# Shaping a minibinder against the strands and loop of THEM4

A lysine stood out on one strand of the target, the acyl-coenzyme A thioesterase THEM4 from Desulfocapsaceae. In the starting complex with an 87-residue helical minibinder, it lay against a binder aromatic ring while pairing its charge with a binder glutamate.

Target sequence: MKKEAVIQSPGSHDGCVVCGRNNPFSLGLQFYSTGAEGVEGSFVGGPHLQGYAGILHGGVISAVLDSAMVHCLLQRNIKAVTADLRVRFLHSIPCSSQVTIRAWLTCAVSTLYEVKAEAWVDGRRMAKAQAKFMQSEDVE

Starting binder: SPLERAVYEAARELARQIAAHGPDSPQAARAADQVLFNMLTKFEPDWDEEQTAAVRRERMRRMYEMIATFPEPVQRVLRRRMAERQQ

All structures and binding effects described here were computed, and however reasonable they look, none was measured. Each variant was made from the working design, the best so far, and compared with it.

## The strand face and the binder's tail

F37N replaced the binder ring that rested on the target's Ala83, Leu112 and that lysine, Lys132. According to the prediction, it made the binder far worse at holding the target. No reliable bound arrangement emerged. A small polar amide probably could not stand in for a broad ring on this patch.

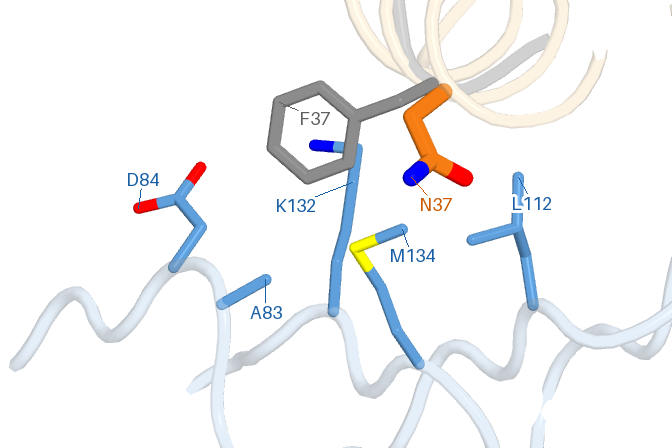
F37N laid onto the earlier design's pose, with the old side chain gray, the new one orange and target residues, including Ala83, Leu112 and Lys132, blue. Throughout, dashed lines are the polar contacts of just the one model drawn; the text follows the consensus of the predictions, so the two can differ.

R85N changed an arginine in the binder's tail that had no lasting contact with the target. Predicted affinity after this mutation improved, and it entered the working design. Asn85 lay against target Ala108 and Ser110 and hydrogen-bonded to Tyr113 and the Ser110 backbone, partly through its own backbone. The shorter residue seemed to let the tail settle along the target's loop.

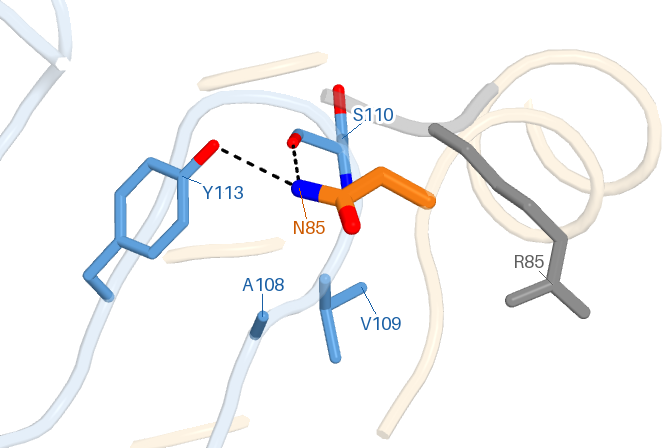
R85N beside target Ala108, Val109, Ser110 and Tyr113.

W47M altered a binder loop residue that covered target Arg86 to Arg88 and Lys128 to Gln130, with a backbone hydrogen bond to Lys116. Introduced into the binder, it left the computed affinity about the same, and Trp47 stayed. Met47 still reached target Arg86, Arg88, Lys128 and Ala129, while binder Asp48 gained a salt bridge to Arg88. Together these may have made up for the missing ring.

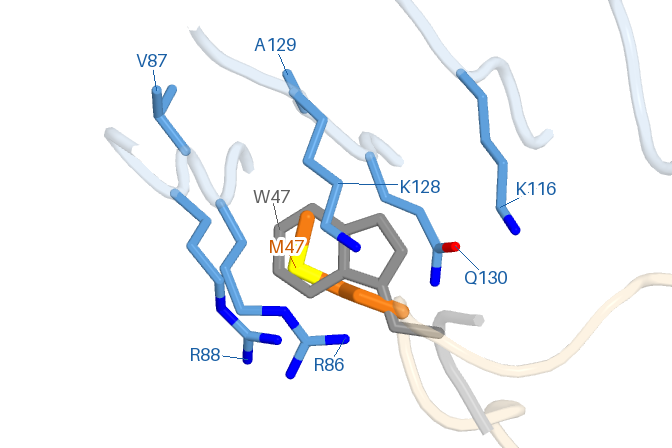
W47M with target Arg86, Arg88, Lys116, Lys128 and Gln130.

M82Y enlarged a residue on binder helix 4 that leaned on target Val109. Relative to the working design, this variant was predicted to bind worse. Tyr82 still met Val109, but binder Asn85 now touched that valine too and lost its backbone pairing with target Ser110. The stiff ring probably disturbed the tail.

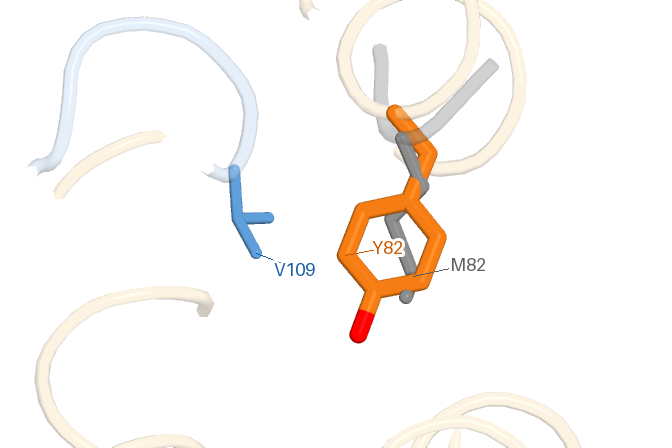
M82Y next to target Val109.

## Helix 2 and the target's loop

L40W put a bulky ring where a binder leucine touched target Leu112. The model suggested that it greatly hindered recognition of the target. Trp40 reached target Cys107, Val109, Leu112 and Lys132, and new contacts appeared elsewhere, but hydrogen bonds from binder Trp47 to target Lys116 and from binder Arg81 to target Ser110 disappeared. The bulk may have shifted the whole binder, giving more contact with a poorer fit.

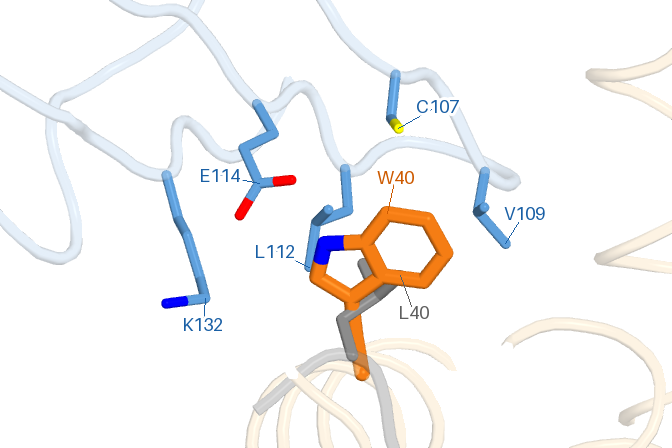
L40W among target Cys107, Val109, Leu112 and Lys132.

D33E lengthened a helix 2 acid that hydrogen-bonded to target Ser110 and Thr111. For predicted binding, the mutation was beneficial, and it was carried forward. Glu33 kept the bond to Thr111 and lay against target Leu112 and Met134, while binder Phe37 traded Leu112 for Met134. The extra methylene likely added nonpolar contact while the carboxylate remained within reach of its partner.

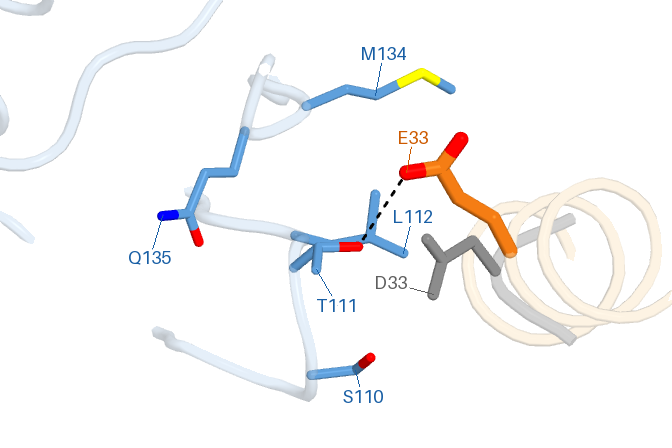
D33E with target Ser110, Thr111, Leu112 and Met134.

## The binder's acidic loop and its flanking helices

D48Q and M60S were made together, where binder Asp48 formed a salt bridge with target Lys128 and binder Met60 touched target Val109. The prediction had the pair making the binder worse at holding the target. Gln48 only grazed Lys128, Ser60 found no steady partner, and binder Trp47 lost its bond to target Lys116. Lost charge pairing, lost hydrophobic contact or both could have been responsible.

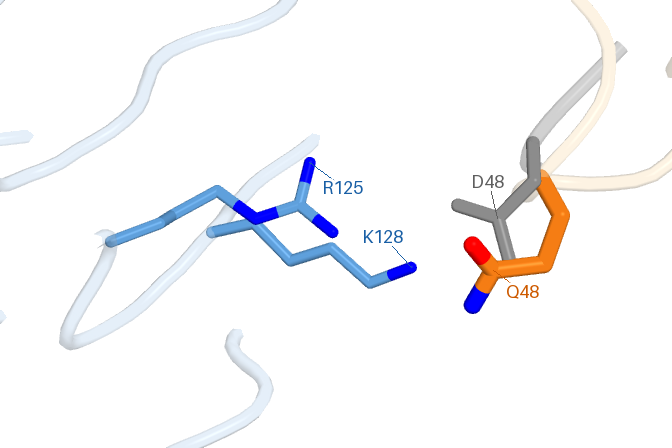
D48Q near target Arg125 and Lys128.

E44T and M60V changed the same methionine along with binder Glu44, which formed salt bridges with target Arg86 and Lys132 and a hydrogen bond with Gln130. Modelled affinity afterward was sharply reduced. Thr44 scarcely reached the target, and Val60 made no lasting contact. Removing an acid from between basic side chains was a plausible cost, though its share was not isolated.

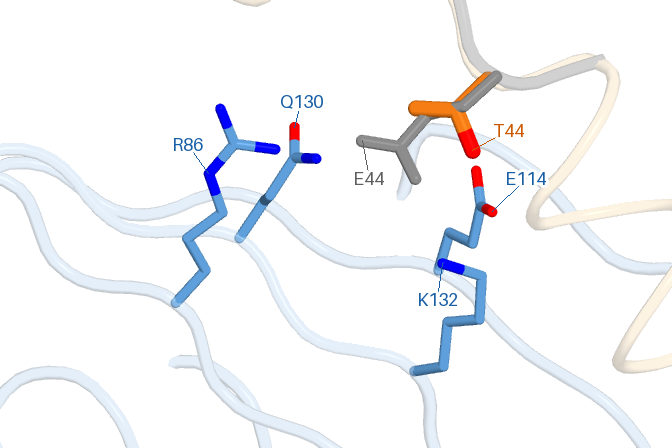
E44T with target Arg86, Glu114, Gln130 and Lys132.

L36W enlarged a helix 2 leucine that only brushed target Ser110 and Leu112. Placed in the binder, it gave a severely compromised predicted affinity. Trp36 pressed on target Val109 and Ser110, while binder Glu33 lost target Leu112 and binder Phe37 moved from Met134 back to Leu112. The ring seemed to undo the packing that had come with D33E.

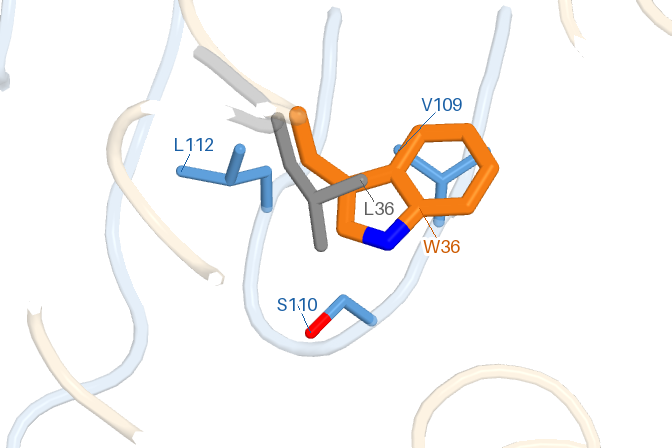
L36W beside target Val109, Ser110 and Leu112.

R56N and M60F both lay on binder helix 3, where Arg56 skimmed target Thr106 and Met60 touched Val109. Against the working design, the pair was expected to bind better, and both were kept. Asn56 hydrogen-bonded to the Thr106 backbone, both new residues rested on target Cys107, and binder Leu40 picked up Val109. An amide suits exposed backbone and a ring suits a nonpolar cysteine, so either mutation could have contributed.

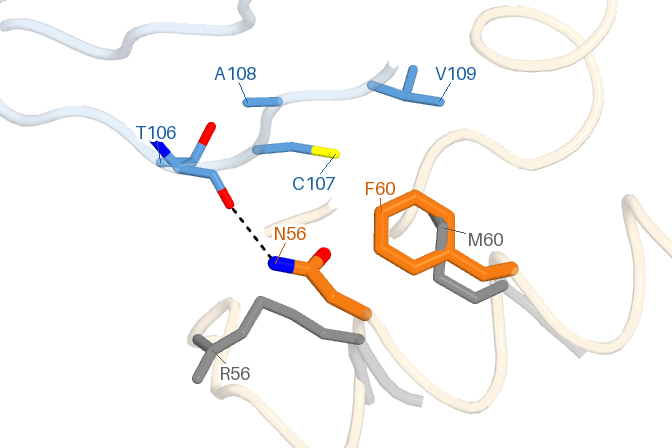
M60F and R56N along target Thr106, Cys107, Ala108 and Val109.

## The rim and the charged strands

Q87H changed the binder's last residue, which hydrogen-bonded to target Glu37 and paired backbones with Ala108. By the prediction, the binder became no better or worse at holding the target, so Gln87 remained. His87 gave up Glu37 but lay against Ala108 and kept the backbone bond, an interaction that probably asked little of the side chain.

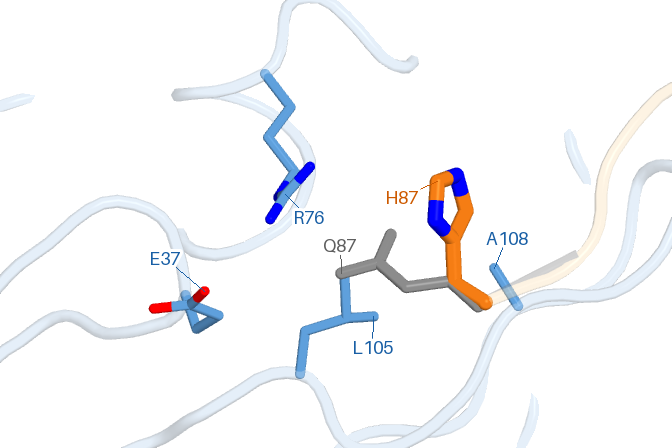
Q87H with target Glu37, Arg76, Leu105 and Ala108.

E44T and W47N together replaced the binder acid bridging target Arg86 and Lys132 and the ring spread across the adjacent strands. Computed affinity for the target was reduced. Thr44 made only glancing contact with Lys132, as did Asn47 with target Arg88. The loop had apparently surrendered both charge pairing and surface coverage, and their effects could not be separated.

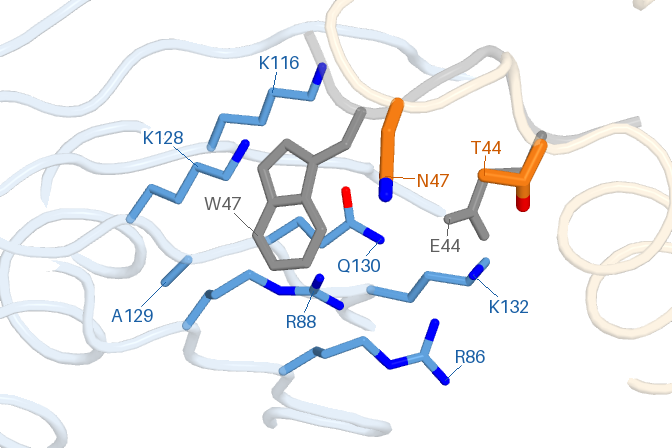
W47N and E44T over target Arg86, Arg88, Lys128, Gln130 and Lys132.

T41N and R81L altered the binder's hydrogen-bonding residues Thr41, partnered with target Lys132, and Arg81, partnered with target Ser110 and Thr111. With both introduced, predicted affinity was conserved, and neither was adopted. Asn41 still bonded to Lys132, whereas Leu81 hardly met Ser110. The arginine's bonds may have offered little advantage over bonds to water.

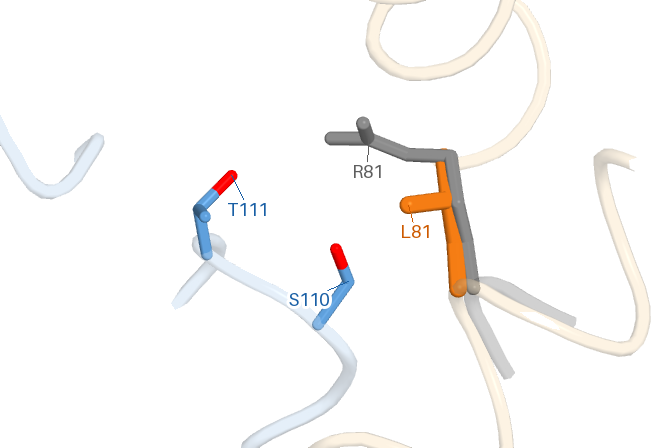
R81L near target Ser110 and Thr111.

F37Y added a hydroxyl to the binder ring lying on target Ala83, Lys132 and Met134. The model suggested no real effect on recognition, and Phe37 stayed. Tyr37 kept Lys132 and Met134, lost Ala83 and hydrogen-bonded to target Asp84. Taken with F37N, this pointed to the ring as the useful feature.

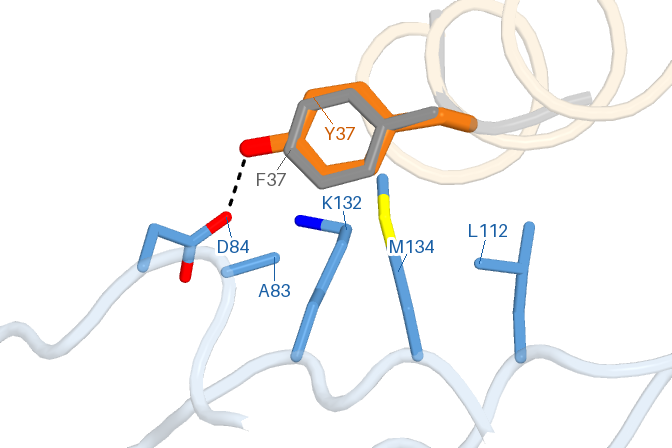
F37Y among target Ala83, Asp84, Lys132 and Met134.

E44H and R59Q replaced the binder's salt-bridging residues Glu44, paired with target Arg86 and Lys132, and Arg59, paired with target Glu114. Compared with the working design, the variant was predicted to bind far worse. His44 hydrogen-bonded to target Glu114 and Gln130, while Gln59 only brushed Cys107 and Glu114. Hydrogen bonds apparently could not replace complementary charges here, although neither mutation was tested alone.

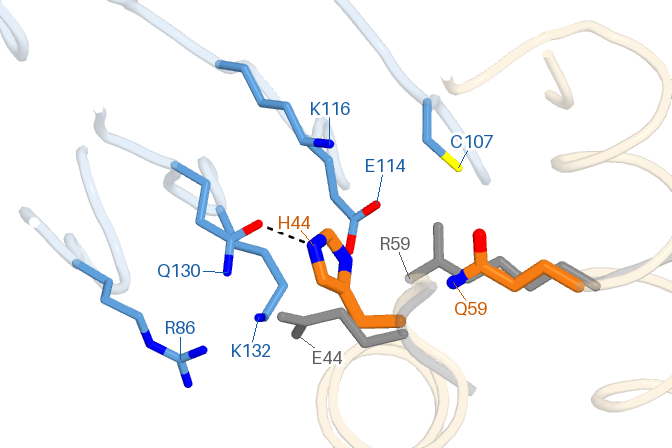
E44H and R59Q with target Arg86, Glu114, Gln130 and Lys132.

F60Y and Q87M changed the binder ring on target Cys107 and the terminal glutamine bonded to target Glu37 and Ala108. As far as modelled binding went, the pair was neutral and was not retained. Tyr60 touched Cys107 and Val109, and Met87 lay on target Leu105 and Ala108 with its backbone bond intact. Binder Leu40 and Asn56 lost Val109 and Cys107 respectively, perhaps cancelling the gains.

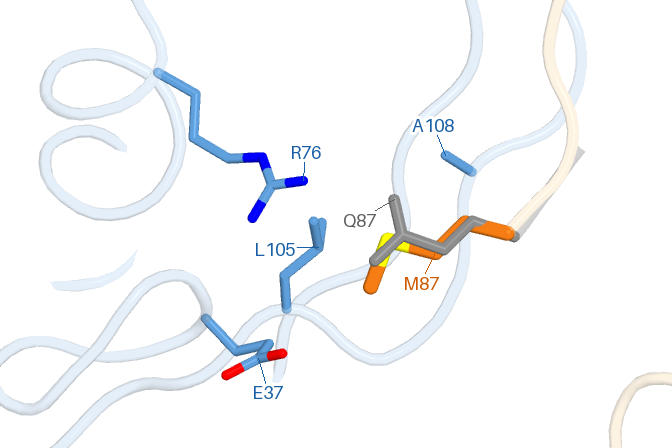
Q87M with target Glu37, Arg76, Leu105 and Ala108.

E49Y replaced a binder loop acid that scarcely reached target Lys116. According to the prediction, the binder held the target about as well as before, and Glu49 stayed. Tyr49 remained just as peripheral, though binder Trp47 now rested against Lys116. The position probably lay too far out to matter much.

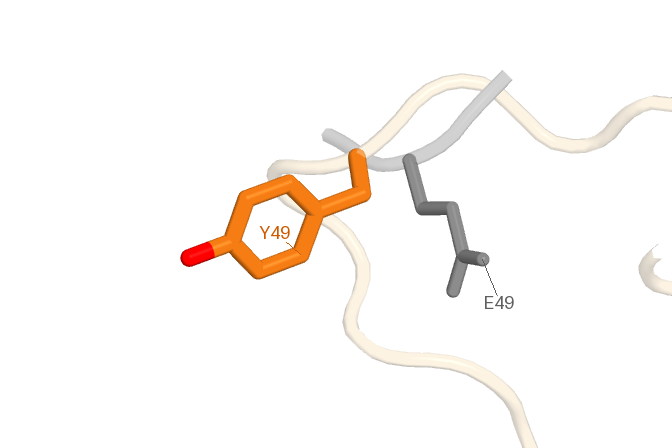
E49Y, with no target residue near enough to be drawn.

R81L, this time alone, replaced the binder arginine bonded to target Ser110 and Thr111. Predicted affinity was essentially unchanged, and Arg81 stayed. Leu81 grazed Ser110, binder Asn85 gained a backbone bond with target Val109, and binder Glu33 and Phe37 lost some packing. This suggested that the arginine was dispensable and that T41N had hidden no large effect earlier.

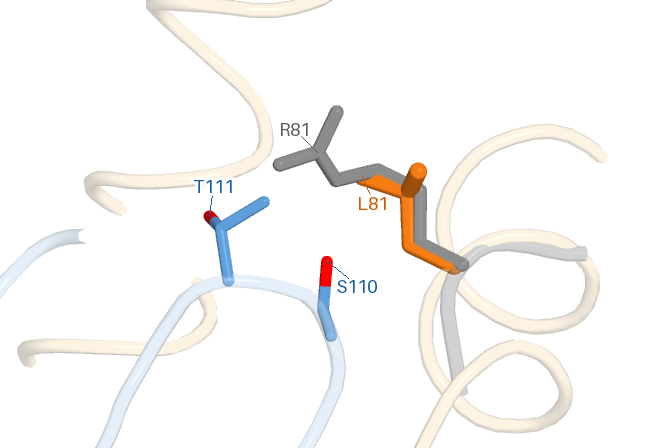
R81L beside target Ser110 and Thr111.

## The whole interface

The best design carried D33E, R56N, M60F and R85N. It was predicted to bind far better than the start, with a confidently modelled interface.

Final binder: SPLERAVYEAARELARQIAAHGPDSPQAARAAEQVLFNMLTKFEPDWDEEQTAAVNRERFRRMYEMIATFPEPVQRVLRRRMAENQQ

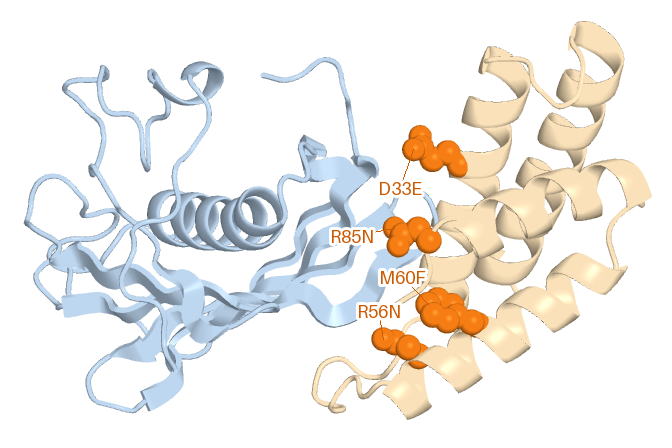
The final complex, with the target pale blue, the binder pale orange and the side chains that differ from the start as orange spheres.

The predictions favored an aromatic ring at binder position 37, glutamate at 33 to reach target Thr111, Leu112 and Met134, and asparagine at 85 to bond along the target's loop. Asparagine at 56 and an aromatic residue at 60 were favored as a pair around target Thr106 and Cys107. They also favored keeping the binder's Glu44, Asp48 and Arg59 opposite their charged partners, though that evidence came only from combined mutations.

Binder position 47 accepted either tryptophan or methionine, and positions 41, 49, 81 and 87 tolerated the substitutions tried. The changes to avoid, by these predictions, were a small polar residue at 37, tryptophan in place of the leucines at 36 or 40, tyrosine in place of methionine at 82, and removal of the charges facing the target's strands.